Side-chain changes in a minibinder against a bacterial NIPSNAP domain-containing protein

The starting design was a helical minibinder of 73 residues, modelled against a NIPSNAP domain-containing protein from bacteria. None of the binders below was made or assayed, and all structures and effects on binding are predictions.

Target: MKTYELRTYWLSTPEAAQAYVDTHWPRHIPSLSKFGITTRGIWLAAATEYDPSNRVVALVSYADGIDPAAASADFMGSADFREDMAGFSPADILRVEAVALEPAAASPLA

Starting design: NKDVEIIAKLMVLLRNALEEGSSLPIYYANSIKELLEKNEGEEDEEDREKLEEYKRESEILVKKYEAQRRANQ

Folding the sequences together gives this model.
């Protein structure tokens, strides 16, 4: 059974969030696969009166036997990551939150 | 020097990421290192002193991150 992770990225501006979801995450998809990380979805979170923050949400899964923390760190230190992020300011990512998930028996993603 | 200001912001983000236990320290630290290398020839004494301080501090924080990762294995 695959390990899933829901990641939330807080971005400094709406423009940074849009670029991250439209340009940089699509570059990440094939790059992440090299590290055993499969992208299941990427979304731009809707800003609301109660939460006006600029957020991108990504759902990934890790291949069996991969340590998620190690794989993520190796990816972020890689040349692939640097190339994916070309043209993006690192200071525009303010925070990342990750929640580990195990699929429920009825989940379409397993 | 705009790069000095960017490095200062990245140092704050690096410290916060270490406290949160996220994987972002590597990203911020690599970005800081690239900006420091870009500015190795800085002639302004005040900016050069800031850059050297950031270099020393960021290297310390990277070592702290690596030690935390090793302890969690």
């Amino acid at each position: 059974m695959k390990t899933y992770e829901l990641r939330t990225y807080w971005l400094s501006t709406p423009e940074a969030a849009q670029a991250y979801v439209d340009t940089h995450w699509p570059r990440h998809i094939p790059s992440l696969s090299k590290f055993g990380i499969t992208t299941r979805g990427i979304w731009l979170a809707a800003a609301t009166e109660y939460d006006p923050s600029n957020r991108v949400v990504a759902l990934v899964s890790y291949a069996d036997g991969i340590d998620p923390a190690a794989a993520s760190a190796d990816f972020m230190g890689s040349a692939d990551f640097r190339e994916d992020m070309a043209g993006f300011s690192p200071a525009d990512i303010l925070r990342v939150e990750a929640v580990a998930l195990e699929p429920a028996a009825a989940s379409p993603l397993a | 020097n705009k790069d000095v200001e960017i490095i200062a912001k990245l140092m704050v983000l690096l410290r916060n990421a270490l406290e949160e236990g996220s994987s972002l320290p590597i990203y911020y630290a690599n970005s800081i290192k690239e900006l420091l290398e870009k500015n190795e020839g800085e002639e302004d004494e005040e900016d050069r002193e800031k850059l050297e301080e950031y270099k020393r501090e960021s290297e310390i924080l990277v070592k702290k991150y690596e030690a935390q990762r090793r302890a969690n294995q």

From the binder's first helix, Leu10 packed on target Pro90 and Ala91, and Leu13 on Ala91 and Leu94. From its second, Leu24 lay against target Ile93, Arg95 and Val96, Tyr27 against Phe81, Met85 and Pro90, and Ser31 against Pro90. Binder Tyr28 formed a hydrogen bond to the backbone of target Ile93. Each mutant was built from, and compared with, the best design so far, called the parent.

1. Y27L was predicted to make the design bind the target worse. Tyrosine had packed on target Phe81, Met85 and Pro90; leucine kept Phe81 and Pro90 but exchanged Met85 for Ile93. A broad ring probably covered this hydrophobic patch better than a smaller, branched side chain. The parent was retained.

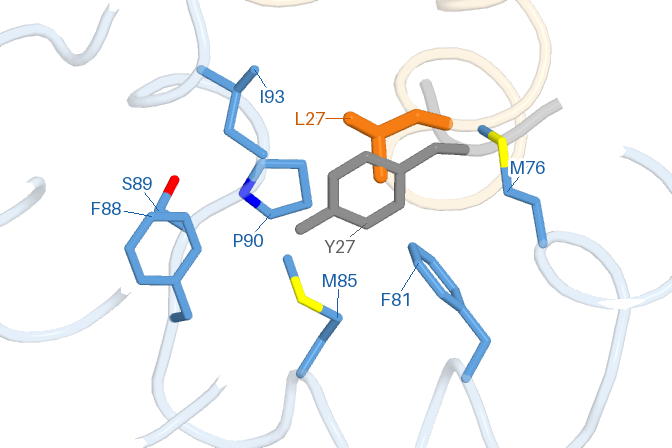
Y27L near target Phe81, Met85, Pro90 and Ile93, with the old side chain in gray, the new in orange and target residues in blue. These views use one predicted model apiece and draw its polar contacts as dashes; the text follows the consensus of the predictions, so the two can differ.

2. After Y28F and R69F, the modelled interface was plausibly less stable, and the pair was discarded. Phenylalanine lacks the hydroxyl that lets Tyr28 donate a hydrogen bond to the target backbone. Binder Arg69, in the third helix, had only grazed target Ala73. The mutant could not be placed reliably, and the loss could not be divided between the changes.

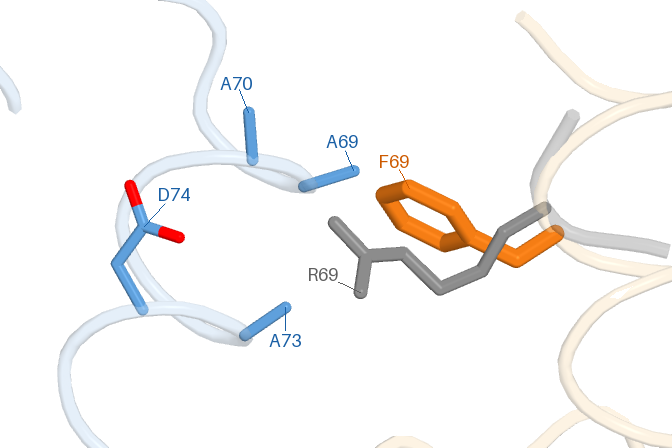
R69F beside target Ala69, Ala70, Ala73 and Asp74.

3. The L10H and E34Q mutant, set against the parent, was a far weaker binder in prediction and was dropped. Leu10 had covered target Pro90 and Ala91, while Glu34 had just reached Arg82. No dependable bound structure emerged. A polar ring on a nonpolar surface and the loss of a negative charge near arginine could both have contributed.

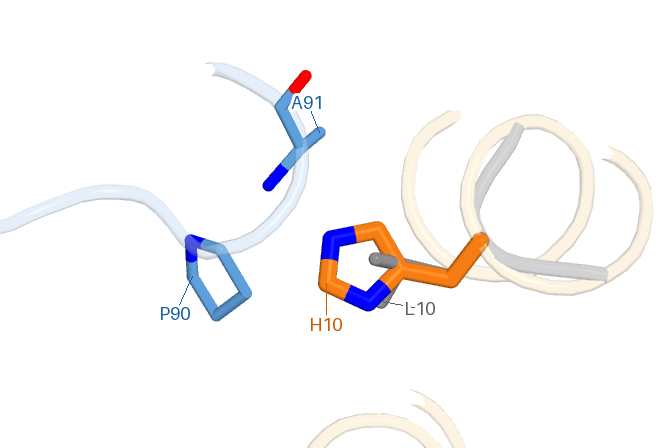
L10H, overlaid on the parent's pose, with target Pro90 and Ala91.

4. Together, L13I and Y28A were expected to make binding far worse, so the parent stood. The mutant's position on the target was uncertain. Isoleucine branches closer to the backbone than leucine and may have fitted target Ala91 and Leu94 poorly, while alanine at position 28 has no side-chain donor for the bond to Ile93.

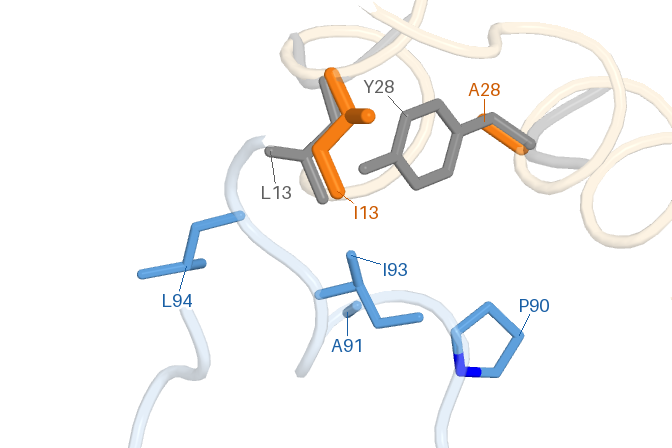
L13I and Y28A, overlaid on the parent's pose, with target Pro90, Ala91, Ile93 and Leu94.

5. With I26V, the computed interface was plausibly as stable as before. Isoleucine, in the second helix, had brushed target Met76 and Gly77, and valine packed on Met76. The position apparently tolerated a slightly smaller aliphatic group, but without a gain Ile26 was kept.

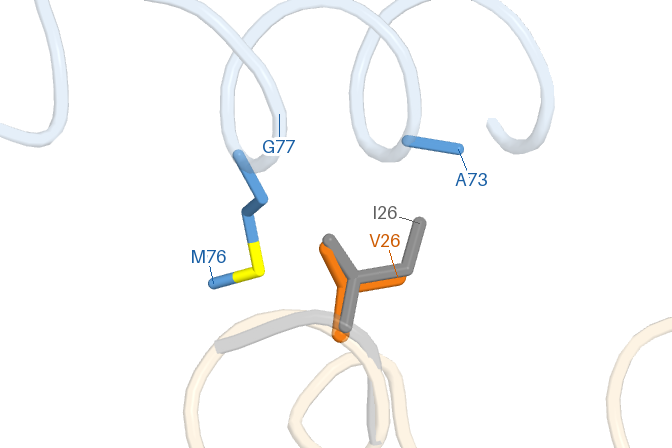
I26V facing target Ala73, Met76 and Gly77.

6. The Y28H mutant was predicted to be a weaker binder than the parent and was set aside. Histidine preserved the hydrogen bond to the backbone of target Ile93, so that bond alone did not explain the preference for tyrosine. The shorter, more polar ring may have formed it with poorer geometry.

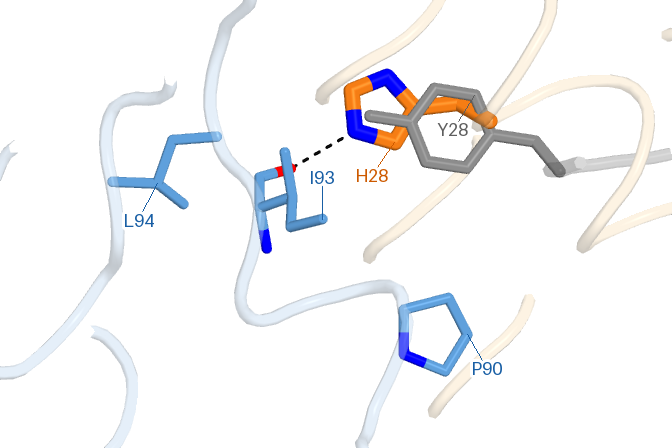
Y28H near target Pro90, Ile93 and Leu94.

7. R69F alone made the design bind worse in the model and was not kept. Arginine's marginal contact with target Ala73 offered little explanation, and the mutant had no well-defined placement. The result did show that the loss in mutant 2 need not have come from Y28F.

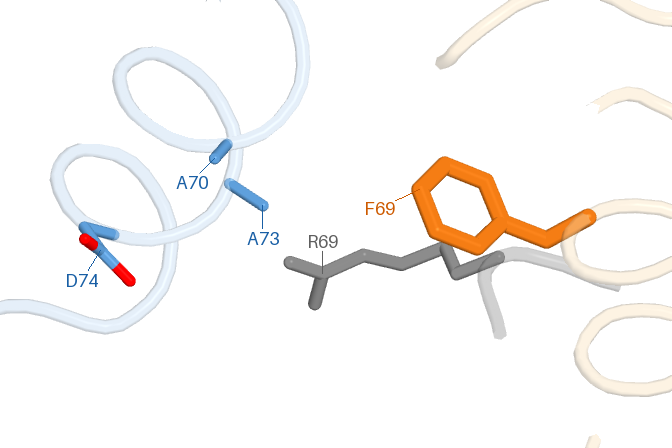
R69F beside target Ala70, Ala73 and Asp74.

8. Following L13Q and R69A, the predicted interface was plausibly far less stable, and the parent remained. The binding arrangement was again unresolved. Glutamine put a polar amide where leucine had met nonpolar target Ala91 and Leu94, a likely penalty, although removing binder Arg69 may also have mattered.

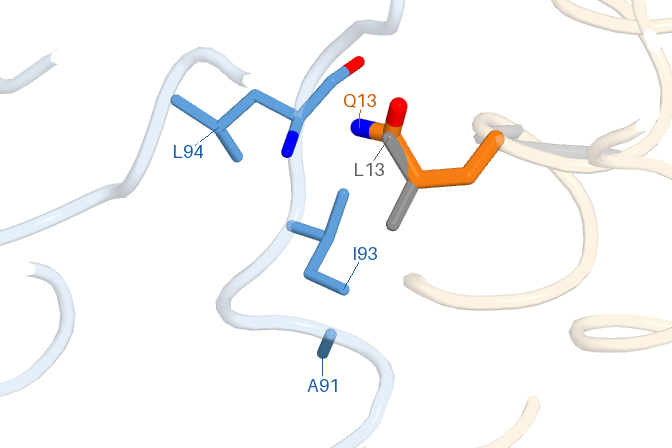
L13Q, overlaid on the parent's pose, with target Ala91, Ile93 and Leu94.

9. The P25F and Y65W mutant was computed to be a far stronger binder and became the parent. Position 25, in the second helix, made no lasting contact before or after. In the third helix, Tyr65 had grazed target Ala73, and tryptophan lost even that. Direct contacts therefore did not explain the gain. The larger rings may have steadied the binder's own fold, but neither change was examined alone.

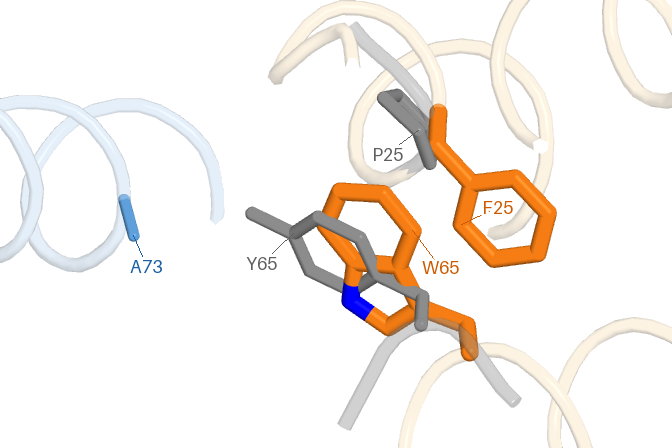
Y65W and P25F, shown with target Ala73.

10. S22K with Y28L was predicted to make binding far worse, and neither was adopted. In a binder loop, Lys22 gained a hydrogen bond to the backbone of target Val96, which serine had only skimmed. Leu28, however, lost the bond to Ile93 and scarcely reached Pro90. Binder Leu24 also lost target Arg95, and Tyr27 lost its packing on Met76, present in this parent. The new bond evidently did not offset these losses.

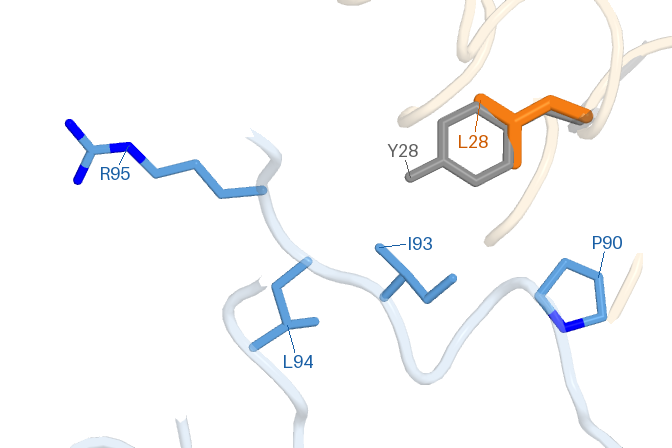
Y28L near target Pro90, Ile93, Leu94 and Arg95.

11. After L13V, the modelled interface was plausibly far less stable, and leucine stayed. Packing on target Ala91 and Leu94 dwindled to light contact with Ile93 and Leu94. Binder Leu24 gained target Met76 but lost Arg95, and Tyr27 lost Met76. This single change suggested that position 13 needs leucine's reach and shape, consistent with the paired changes in mutants 4 and 8.

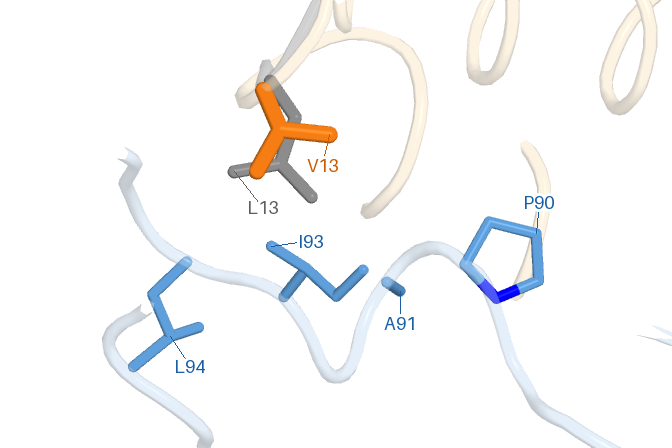
L13V facing target Pro90, Ala91, Ile93 and Leu94.

12. The Y27F and N30V mutant was expected to be a far weaker binder than the parent and was rejected. Phe27 held target Phe81, Met85, Pro90 and Ile93 but lost Met76. Val30, also in the second helix, gave up asparagine's slight contact with Met76 and Gly77, while binder Glu34 gained packing on Arg82. Both changes removed a polar group and drew away from Met76, so either could have been responsible.

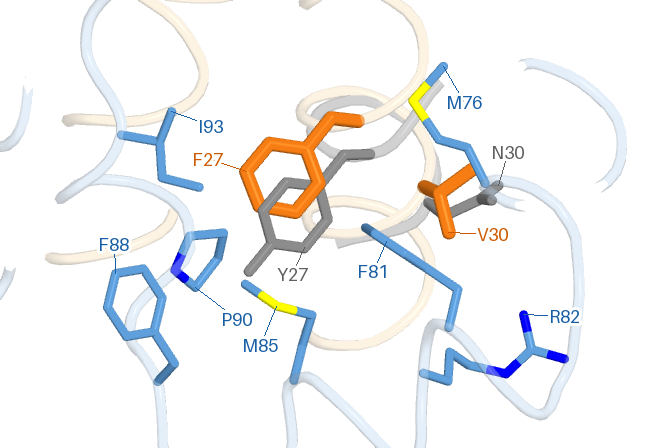
Y27F and N30V with target Met76, Phe81, Arg82, Met85, Pro90 and Ile93.

13. S23M made the design bind better in prediction and was carried forward. Serine, at the start of the second helix, had made glancing contact with target Arg7 and Met76. Methionine packed on target Ala69 and Ala73, although binder Tyr27 lost Met76. Its long, flexible, nonpolar chain probably suited the shallow surface that alanines leave on a helix.

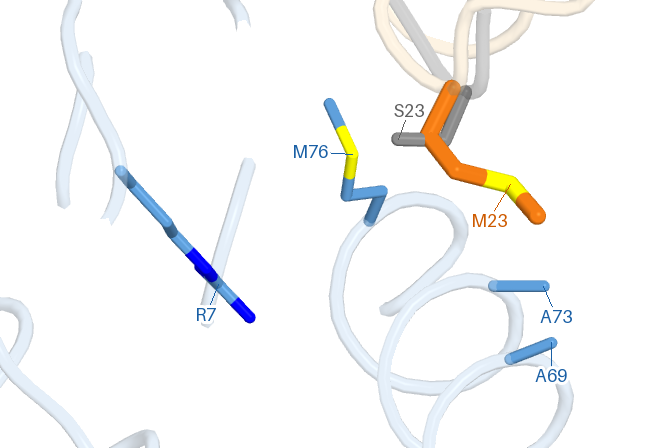
S23M with target Arg7, Ala69, Ala73 and Met76.

14. With Q68R, the predicted interface was plausibly as stable as before. Neither side chain at this third-helix position made persistent contact with the target, so the added charge presumably had no partner there. Gln68 was retained.

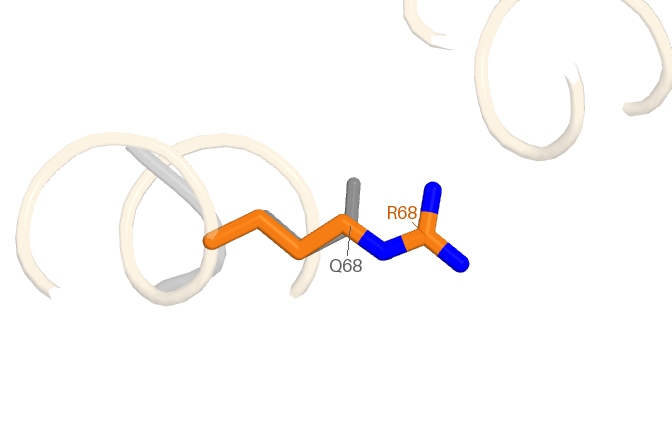
Q68R, with no target residue near enough to be drawn.

15. The I6L mutant was computed to be a stronger binder and replaced the parent. Isoleucine, in the first helix, had made no consistent contact, whereas leucine lightly touched target Ser89 and Ala91. So small a contact may not explain the whole gain; leucine's greater tendency to form helices could also have helped.

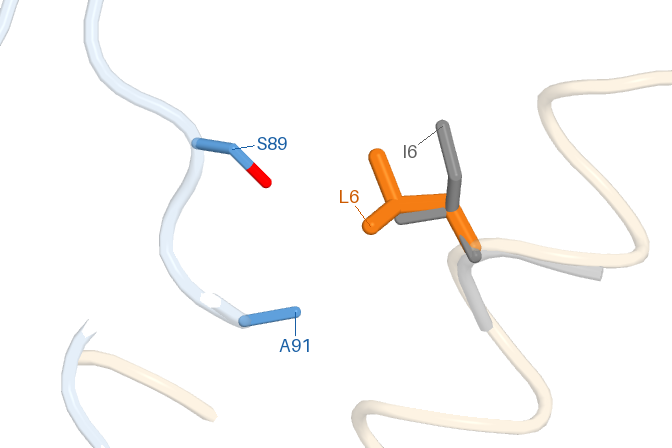
I6L near target Ser89 and Ala91.

16. I26F was predicted to make the design bind worse and was discarded. In this parent, Ile26 packed on target Ala73 and Met76. Phenylalanine kept only Ala73, and binder Met23 lost target Ala69. Since valine had been tolerated earlier, the ring was probably too bulky for this spot.

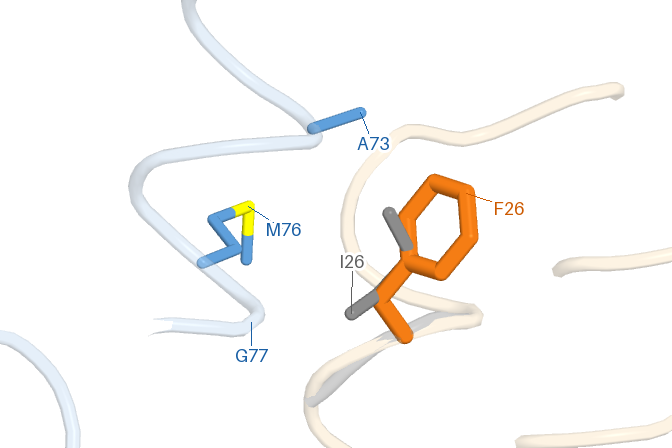
I26F facing target Ala73, Met76 and Gly77.

The best design overall was mutant 15, which carried I6L, S23M, P25F and Y65W and was predicted to bind far better than the starting design.

Final design: NKDVELIAKLMVLLRNALEEGSMLFIYYANSIKELLEKNEGEEDEEDREKLEEYKRESEILVKKWEAQRRANQ

Its confidently modelled interface retained the contacts described at the outset. In addition, binder Met23 packed on target Ala69, Ile26 packed on Ala73 and Met76, and Glu34 formed a salt bridge with Arg82.

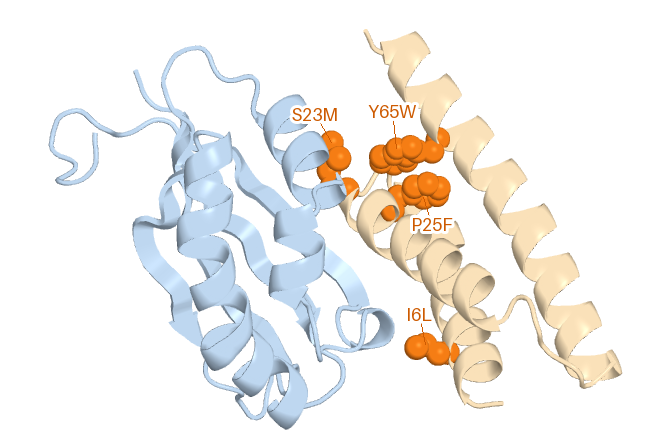
The final complex, with the target in pale blue, the binder in pale orange and side chains that differ from the start as orange spheres.

For this target, the predictions favor a largely nonpolar face that covers the stretch from Pro90 to Val96 and the neighbouring helical surface. On the binder, they favor leucines at 10, 13 and 24, with the clearest evidence at 13; Leu10 was changed only in a pair, and Leu24 never. They favor tyrosine at 27 over target Phe81, Met85 and Pro90, and tyrosine at 28 bonded to the backbone of Ile93. Around this core, the preferred binder residues are methionine at 23, a modest aliphatic group at 26 and leucine at 6, with Glu34 supplying a negative charge opposite target Arg82. Phe25 and Trp65 are favored as a pair, although neither holds the target directly. The predictions argue against a shorter or polar side chain at binder position 13, replacing either interface tyrosine, and phenylalanine at 26 or 69.